A site made of exposed helices poses an awkward chemical problem: a binder must cover scattered nonpolar side chains while satisfying the polar and charged groups between them. The target here, a MarR family transcriptional regulator from Pseudomonadota, presents such a surface to a 64-residue minibinder. All structures and outcomes below are computed predictions, with no measured affinities behind them.

Target sequence: MDDTDALRVSICTNSALRRATRRVGQLYDDALEPVGLRATQYSILSQIDRAGGAPLVGRMAELLVMDLSALGHTLRALQKEGLVEVTPDEHDRRSRRVRLTAAGRARFEQAQVLWSGAHQRFEAAFGAEHAGQLRAVLDVIASPGFAQRFRDGT

Starting binder: SIVEEGERLLRRALEEGDDEAWREFYRIFMKAYKAGDSELTRKLVEANEKYLKEKARREKEAAQ

Computed backbone of the complex, before any changes:
């Protein structure tokens, strides 16, 4: 019996998710390395592209389930590379909006092809049906409704 | 074939620095991806991986 078996008997959901996140995060970081993006950066660019225009940074933090200051830090790094622009909101100058630059869109598109390769490898390794089921379960866990049910627990 | 067209576009992007050729490759890729054509998508990803390896090799040689 090796130490890995002892770790697998843990029922801590948070620990299991963190171990899986670290493993998958490294695999996706490796896949995206040729375009100089980390998986978290790709997710942020993808969310901006999905939103279109210049979404509010606060709204993006909610959708990504990210701490607002952590998102702000990552956006500042992306802006320094010329991939995004962060500007004050016209109607509430304490709010910020973010948009892709032309260079950011180009980088995102190159990354998206690499990301699709990682996606296909994940499905091949895990099983496409099981991968779809996993994502559905993770969507429930990430939802505001789950957080509310957790806090309300009876 | 669509894969052969994709490979030709990637070669133009590599050899000529042709941003339009790469953008056309991306359009072909996205069409396959959105259609759910998993086999075509896989082949286009493989073509892009070969392109990136060759691009990196040429950049390393240029840097000595």
């Amino acid at each position: 019996m090796d130490d890995t078996d002892a770790l697998r008997v843990s029922i801590c959901t948070n620990s299991a998710l963190r171990r899986a996140t670290r493993r998958v995060g490294q695999l996706y970081d490796d896949a995206l390395e040729p375009v100089g993006l980390r998986a978290t950066q790709y997710s942020i660019l993808s969310q901006i592209d999905r939103a279109g225009g210049a979404p509010l940074v606060g709204r993006m933090a909610e959708l990504l389930v990210m701490d607002l200051s952590a998102l702000g830090h990552t956006l500042r790094a992306l802006q320094k590379e010329g991939l995004v622009e962060v500007t004050p909101d016209e109607h509430d100058r304490r709010s910020r909006r973010v948009r892709l630059t032309a260079a950011g869109r180009a980088r995102f598109e190159q990354a998206q092809v690499l990301w699709s390769g990682a996606h296909q490898r994940f499905e091949a390794a895990f099983g496409a049906e099981h991968a779809g089921q996993l994502r559905a379960v993770l969507d429930v866990i990430a939802s505001p409704g789950f957080a509310q049910r957790f806090r309300d627990g009876t | 074939s669509i894969v052969e067209e994709g490979e030709r576009l990637l070669r133009r992007a590599l050899e000529e620095g042709d941003d339009e050729a790469w953008r056309e490759f991306y359009r072909i890729f996205m069409k396959a991806y959105k259609a759910g054509d998993s086999e075509l998508t896989r082949k286009l990803v493989e073509a892009n991986e070969k392109y990136l390896k060759e691009k990196a090799r040429r950049e390393k040689e240029a840097a000595q």

Initially, binder helix 2 lays W22, Y26, F29, M30 and Y33 along the target helix from E109 to S116. From binder helix 3, V45, N48 and L52 meet target G117, V113 and L114 respectively, while E49 forms a salt bridge with target R121. Each variant edits the best design so far and is compared with it.

## Variant 1

With Y to F at position 33 and L to S at position 52, predicted affinity falls. Binder Y33 rested against target W115 and S116, and L52 against target L114. The variant cannot be placed reliably, so the lost hydroxyl and the lost leucine packing both remain possible causes.

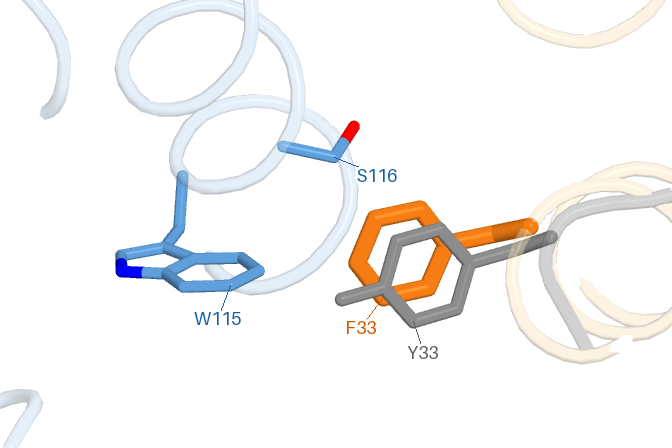
Y to F at position 33, overlaid on the earlier pose near target W115 and S116, with the old side chain gray, the new orange and target residues blue. Each close-up shows one of several predicted models, with close polar atoms joined by dashes; the discussion ignores those that don't recur across predictions.

## Variant 2

Changing F to I at position 25 and Y to F at position 26 ranks far worse. Binder F25 only grazed target V113, whereas Y26 lay against target E109 and hydrogen-bonded to Q112. Phenylalanine lacks the hydroxyl for that bond, a plausible cost, although no dependable model of the complex emerges.

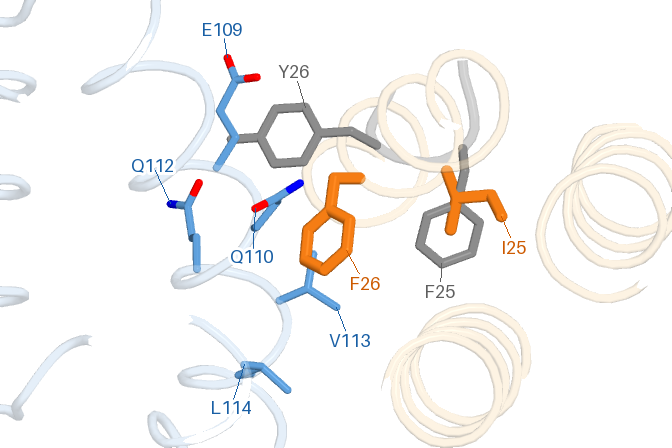
F to I at position 25 and Y to F at position 26, overlaid on the earlier pose near target E109, Q112 and V113.

## Variant 3

Y to F at position 26, now with F to Y at position 29, is strongly disfavored by the calculation. In effect, a hydroxyl moves from the ring that bonded to target Q112 to the ring that covered V113 and S116. Burying it there could be costly, but the new contacts are uncertain.

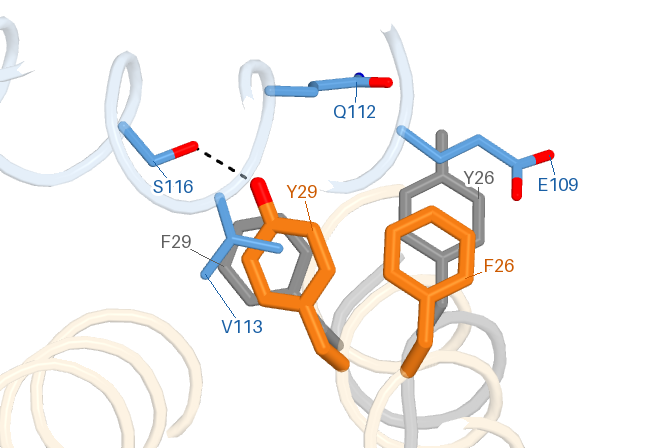
Y to F at position 26 and F to Y at position 29, with target E109, Q112, V113 and S116.

## Variant 4

After W to Q at position 22 and R to L at position 42, the modelled interface deteriorates. Binder W22 covered target Q110 and V113, while R42 merely brushed target Q120. The binder's placement is unresolved, but glutamine probably cannot replace the broad indole surface.

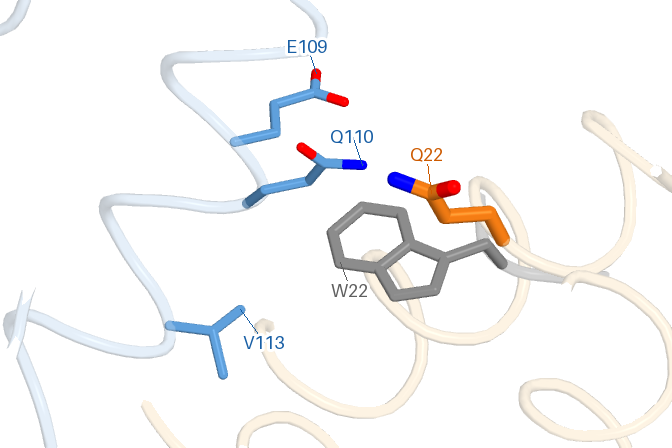
W to Q at position 22, with target E109, Q110 and V113.

## Variant 5

The pairing of Y to R at position 26 with Y to L at position 33 ranks worse. Arginine preserves the packing on target E109 and the bond to Q112, and adds a salt bridge to E109. However, binder L33 loses hold of target W115 and S116, and binder W22 leaves target V113. These losses apparently outweigh the new charge pair.

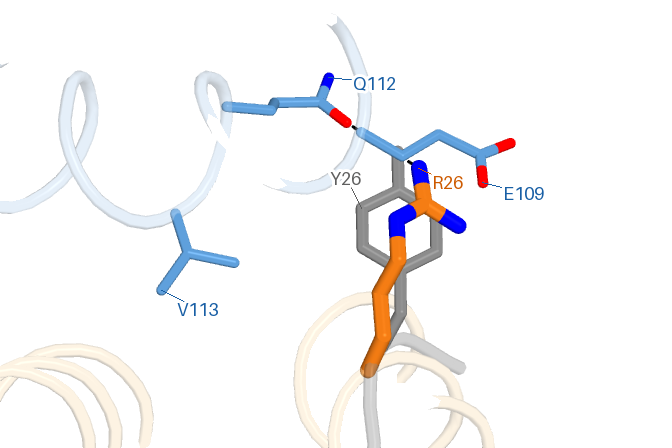
Y to R at position 26, with target E109, Q112 and V113.

## Variant 6

With W to Q at position 22 and Y to V at position 33, predicted affinity falls sharply. No reliable bound arrangement is found, perhaps because helix 2 loses the rings at both ends of its contact face, over target Q110 and V113 and over W115 and S116.

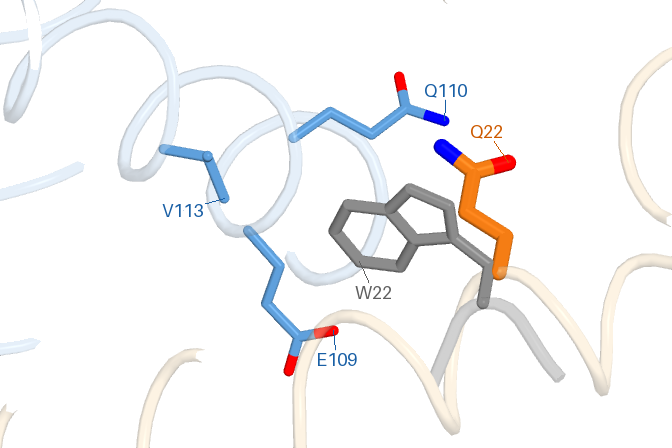
W to Q at position 22, beside target E109, Q110 and V113.

## Variant 7

Combining Y to F at position 26 with F to L at position 29 ranks far worse. The edits remove the hydroxyl that served target Q112 and the ring over V113 and S116. Either could matter, and the model is too uncertain to separate them.

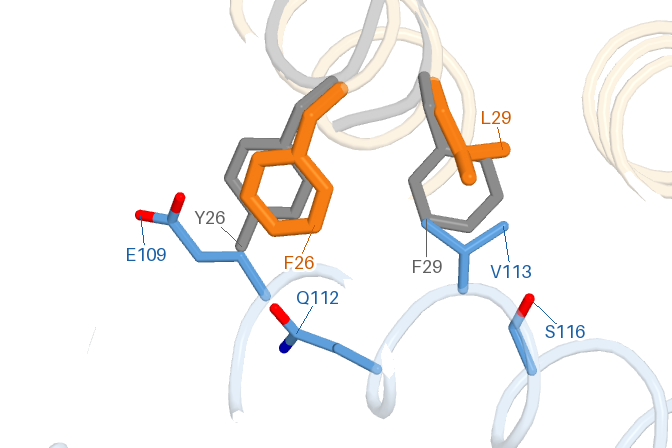
Y to F at position 26 and F to L at position 29, overlaid on the earlier pose near target E109, Q112, V113 and S116.

## Variant 8

T to V at position 41 with L to F at position 52 is disfavored by the calculation. The binder shifts: residue 52 moves from target L114 to W115, and residue 41 trades a faint contact with Q120 for one with Q110. Binder M30 and Y33 lose target Q112 and W115 respectively. The ring may fit poorly where leucine sat.

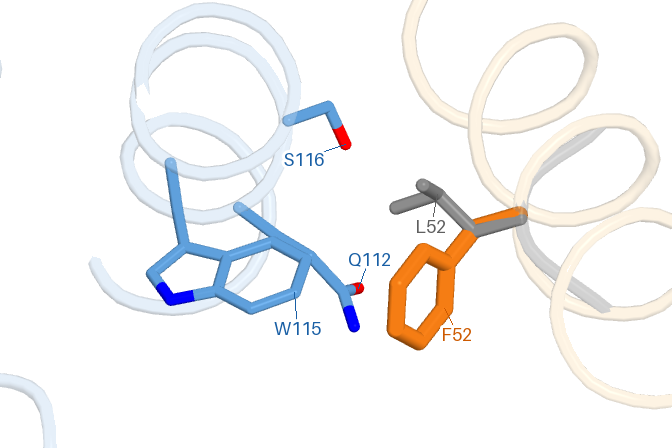
L to F at position 52, with the old binder overlaid on the new pose near target Q112, W115 and S116.

## Variant 9

On changing Y to K at position 26 and V to P at position 45, the modelled interface deteriorates greatly. No trustworthy contacts replace those of binder Y26 with target E109 and Q112, or of V45 with target G117. Lysine lacks the ring, and proline, having no backbone NH, may distort helix 3.

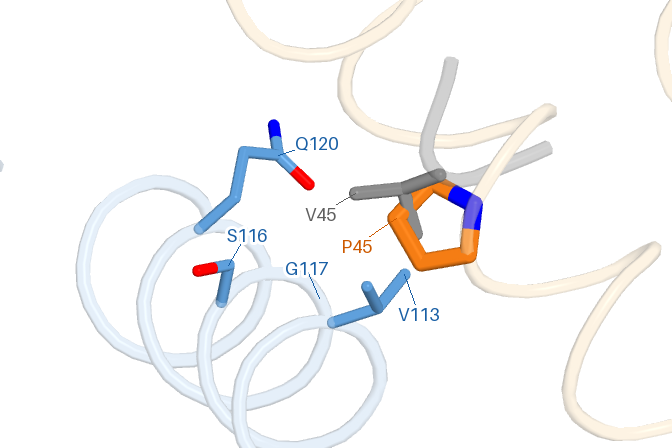
V to P at position 45, with target V113, S116, G117 and Q120.

## Variant 10

With N to A at position 48 and A to M at position 56, predicted affinity rises substantially, and both edits are carried forward. Binder A56 had no steady partner, but the long, flexible methionine reaches a second target patch at E33, P34 and V35. Binder A48 only skims target V113, where asparagine had packed.

Along helix 3, T41, E49 and L52 gain packing on target Q120, L114 and V35 respectively, while binder M30 and Y33 lose target Q112 and W115. The smaller residue 48 may let helix 3 settle as methionine extends the interface, but neither edit is tested alone.

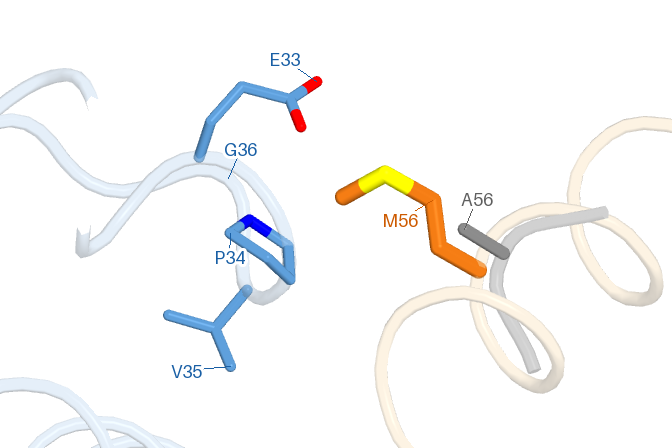
A to M at position 56, with the old binder overlaid on the new pose near target E33, P34 and V35.

## Variant 11

F to R at position 29 together with L to W at position 52 ranks far worse than the best design so far. Binder F29 covered target V113 and S116, and L52 sat among target V35, Q110 and L114. Charge at the first site and bulk at the second may explain why no convincing complex is predicted.

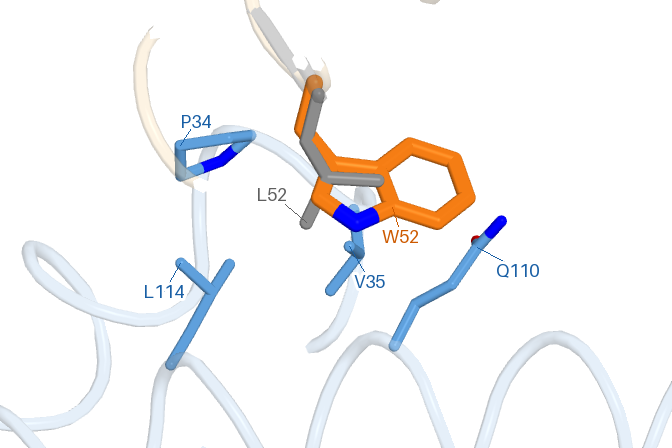
L to W at position 52, overlaid on the earlier pose near target P34, V35, Q110 and L114.

## Variant 12

F to M at position 29 with L to R at position 52 is heavily disfavored by the calculation. The bound geometry is again uncertain. Methionine offers target V113 no flat ring, and arginine would bring a charge between nonpolar target V35 and L114.

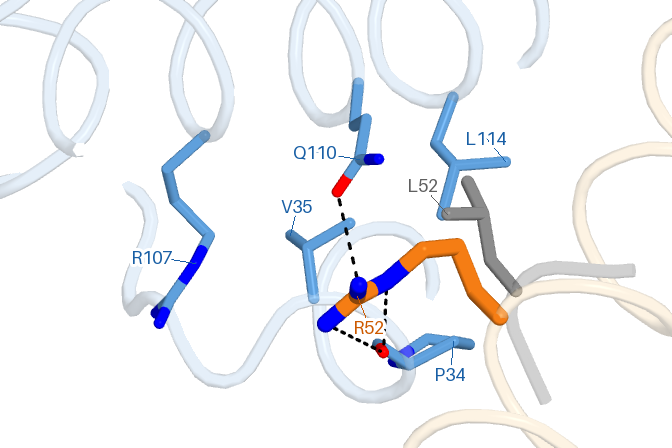
L to R at position 52, with target V35, R107, Q110 and L114.

## Variant 13

Following R to K at position 42 and K to E at position 55, predicted affinity falls. These helix 3 positions make only glancing contact with target Q120 and Q110 respectively, both before and after. The contacts do not explain the result.

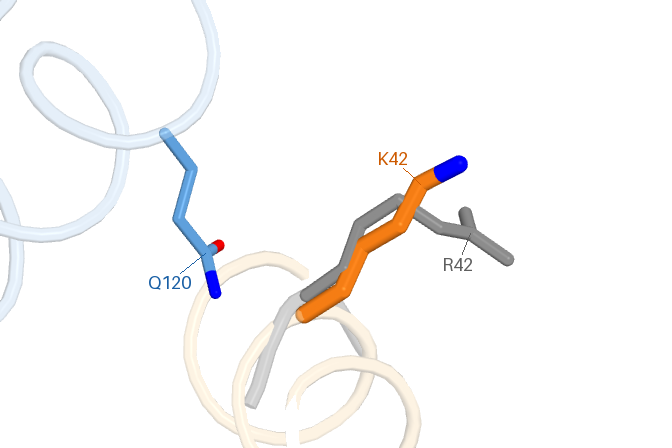
R to K at position 42, with target Q120.

## Variant 14

With L to Y at position 52 and M to F at position 56, the modelled interface deteriorates markedly. Tyrosine keeps leucine's partners and adds target P34, but phenylalanine loses methionine's hold on E33, P34 and V35. Binder W22 also leaves target V113. Two rigid rings may follow this surface less well than the aliphatic pair.

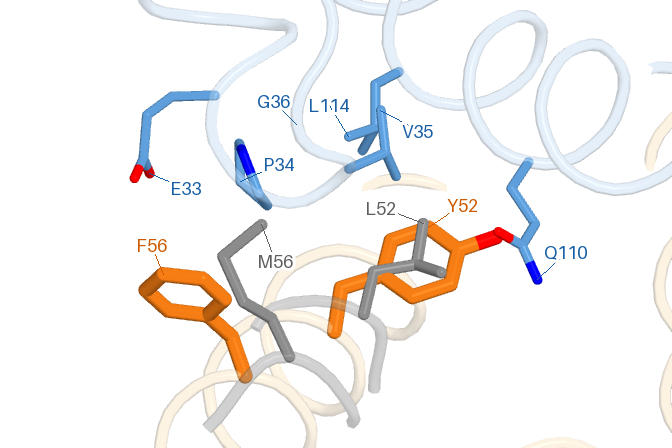
L to Y at position 52 and M to F at position 56, with target E33, P34, V35, Q110 and L114.

## Variant 15

F to W at position 29 with K to Y at position 53 is favored by the calculation, and both edits are kept. Tryptophan still covers target V113 and S116, extends to Q112 and hydrogen-bonds to S116, presumably through its indole NH. Binder Y53 rests on target P34, as lysine did, and binder Y33 regains target W115. The contacts point to position 29, though Y53 may contribute.

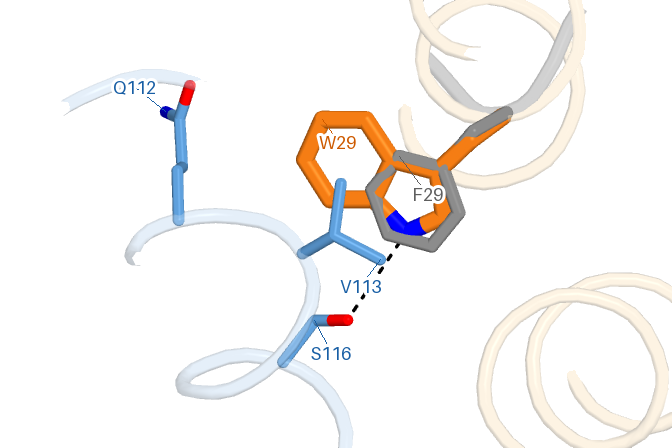
F to W at position 29, with target Q112, V113 and S116.

## Variant 16

Changing Y to F at position 26 and Y to N at position 33 ranks worse. Binder F26 retains packing on target E109 and V113 but drops the bond to Q112. Asparagine, probably too short, gives up target W115 and S116. A backbone hydrogen bond from binder S38 to target Q120 also disappears.

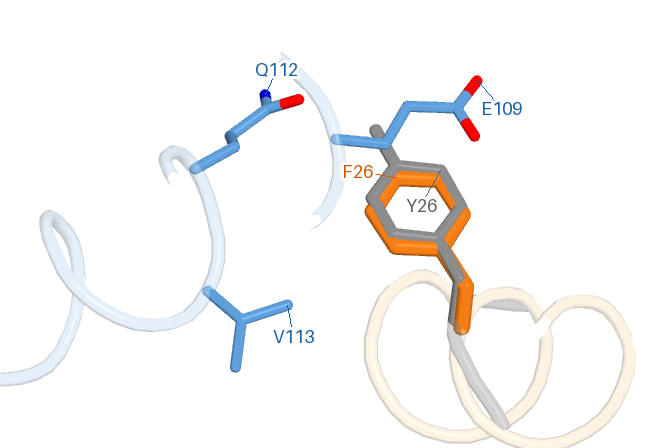
Y to F at position 26, with target E109, Q112 and V113.

## Variant 17

After Y to A at position 26 and E to R at position 49, predicted affinity falls steeply. Alanine loses target E109, Q112 and V113. Arginine abandons target L114 and the R121 salt bridge, plausibly through charge repulsion, and instead meets P34 and bonds to the backbone of D30 and A31. Binder S38 loses its bond to target Q120. New packing of binder L52 on target P34, and Y53 on target E33, seems insufficient compensation.

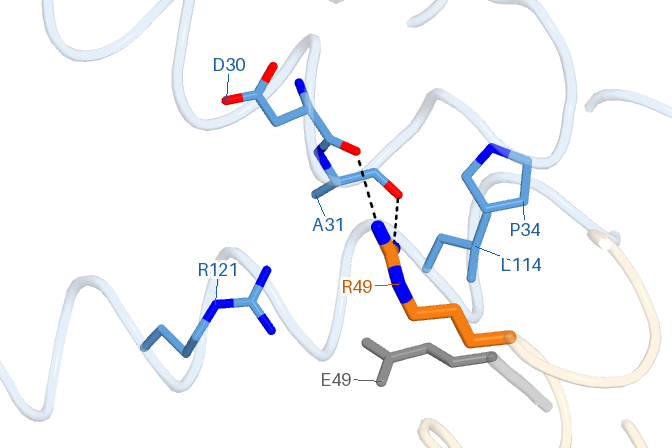
E to R at position 49, with target D30, A31, P34, L114 and R121.

## Variant 18

With W to Y at position 29 and Y to V at position 33, the modelled interface deteriorates. Binder Y29 covers target V113 and S116 but lacks the Q112 contact and S116 hydrogen bond, and V33 finds no steady partner. Binder S38 and V45 also release target Q120 and G117, suggesting that the larger side chains help seat helix 3.

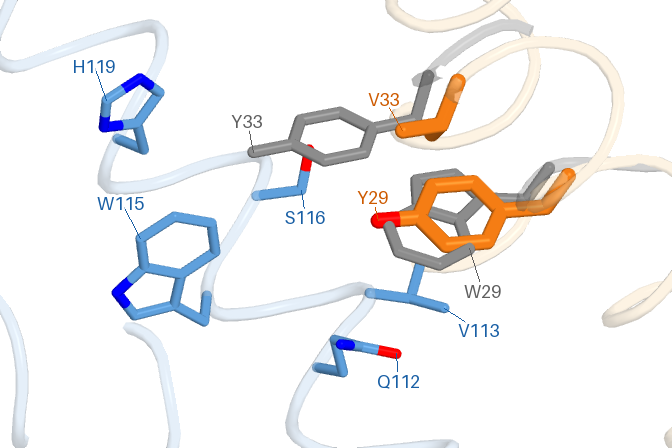
W to Y at position 29 and Y to V at position 33, with target Q112, V113, W115 and S116.

## Variant 19

W to F at position 29, paired with S to I at position 38, ranks worse. Binder residue 38 keeps its backbone bond to target Q120, whereas phenylalanine retains packing on V113 and S116 but loses Q112 and the S116 hydrogen bond. This supports a role for the indole without excluding a cost from isoleucine.

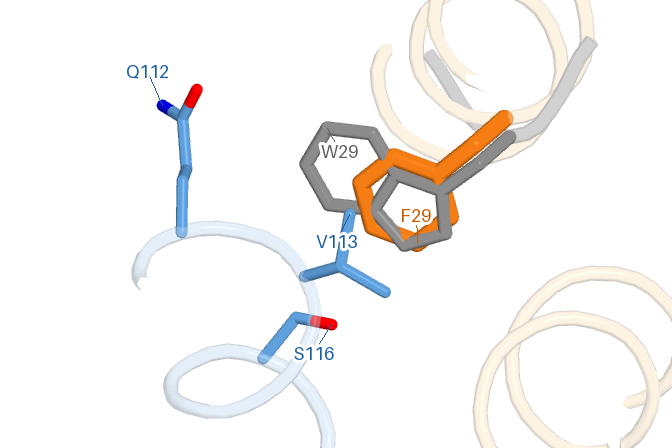
W to F at position 29, with target Q112, V113 and S116.

## The final design

Variant 15 is the overall best, ranking far better than the start with a confidently predicted interface. It carries F to W at position 29, N to A at position 48, K to Y at position 53 and A to M at position 56.

Final sequence: SIVEEGERLLRRALEEGDDEAWREFYRIWMKAYKAGDSELTRKLVEAAEKYLYEKMRREKEAAQ

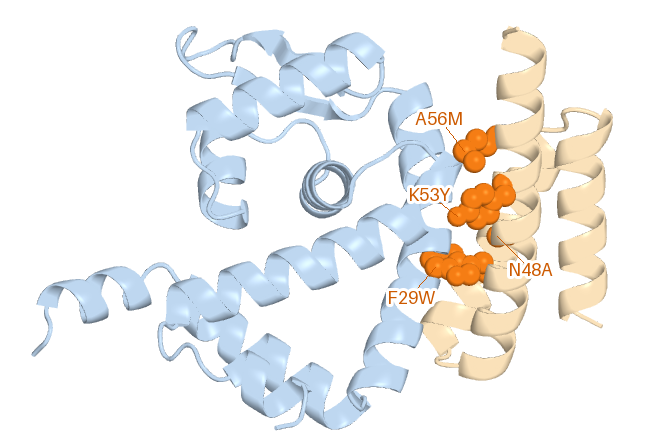
The final complex, with the target pale blue, the binder pale orange and side chains that differ from the start as orange spheres.

The predictions favor an aromatic face on binder helix 2: W22 over target Q110 and V113, Y26 bonding to target Q112, W29 covering target V113 and bonding to S116, and Y33 against target W115. On helix 3, they favor compact V45 against target G117, a small residue at 48 and acidic E49 opposite target R121, with binder S38 and T41 meeting target Q120. Aliphatic binder L52 bridges target V35 and L114, while binder Y53 and flexible M56 cover target P34.

Because the edits come in pairs, these individual preferences remain inferences. The calculations argue against shrinking the helix 2 aromatics or removing their hydrogen-bond donors, and against proline at 45, charge reversal at 49, polar or aromatic residues at 52, and phenylalanine in place of methionine at 56.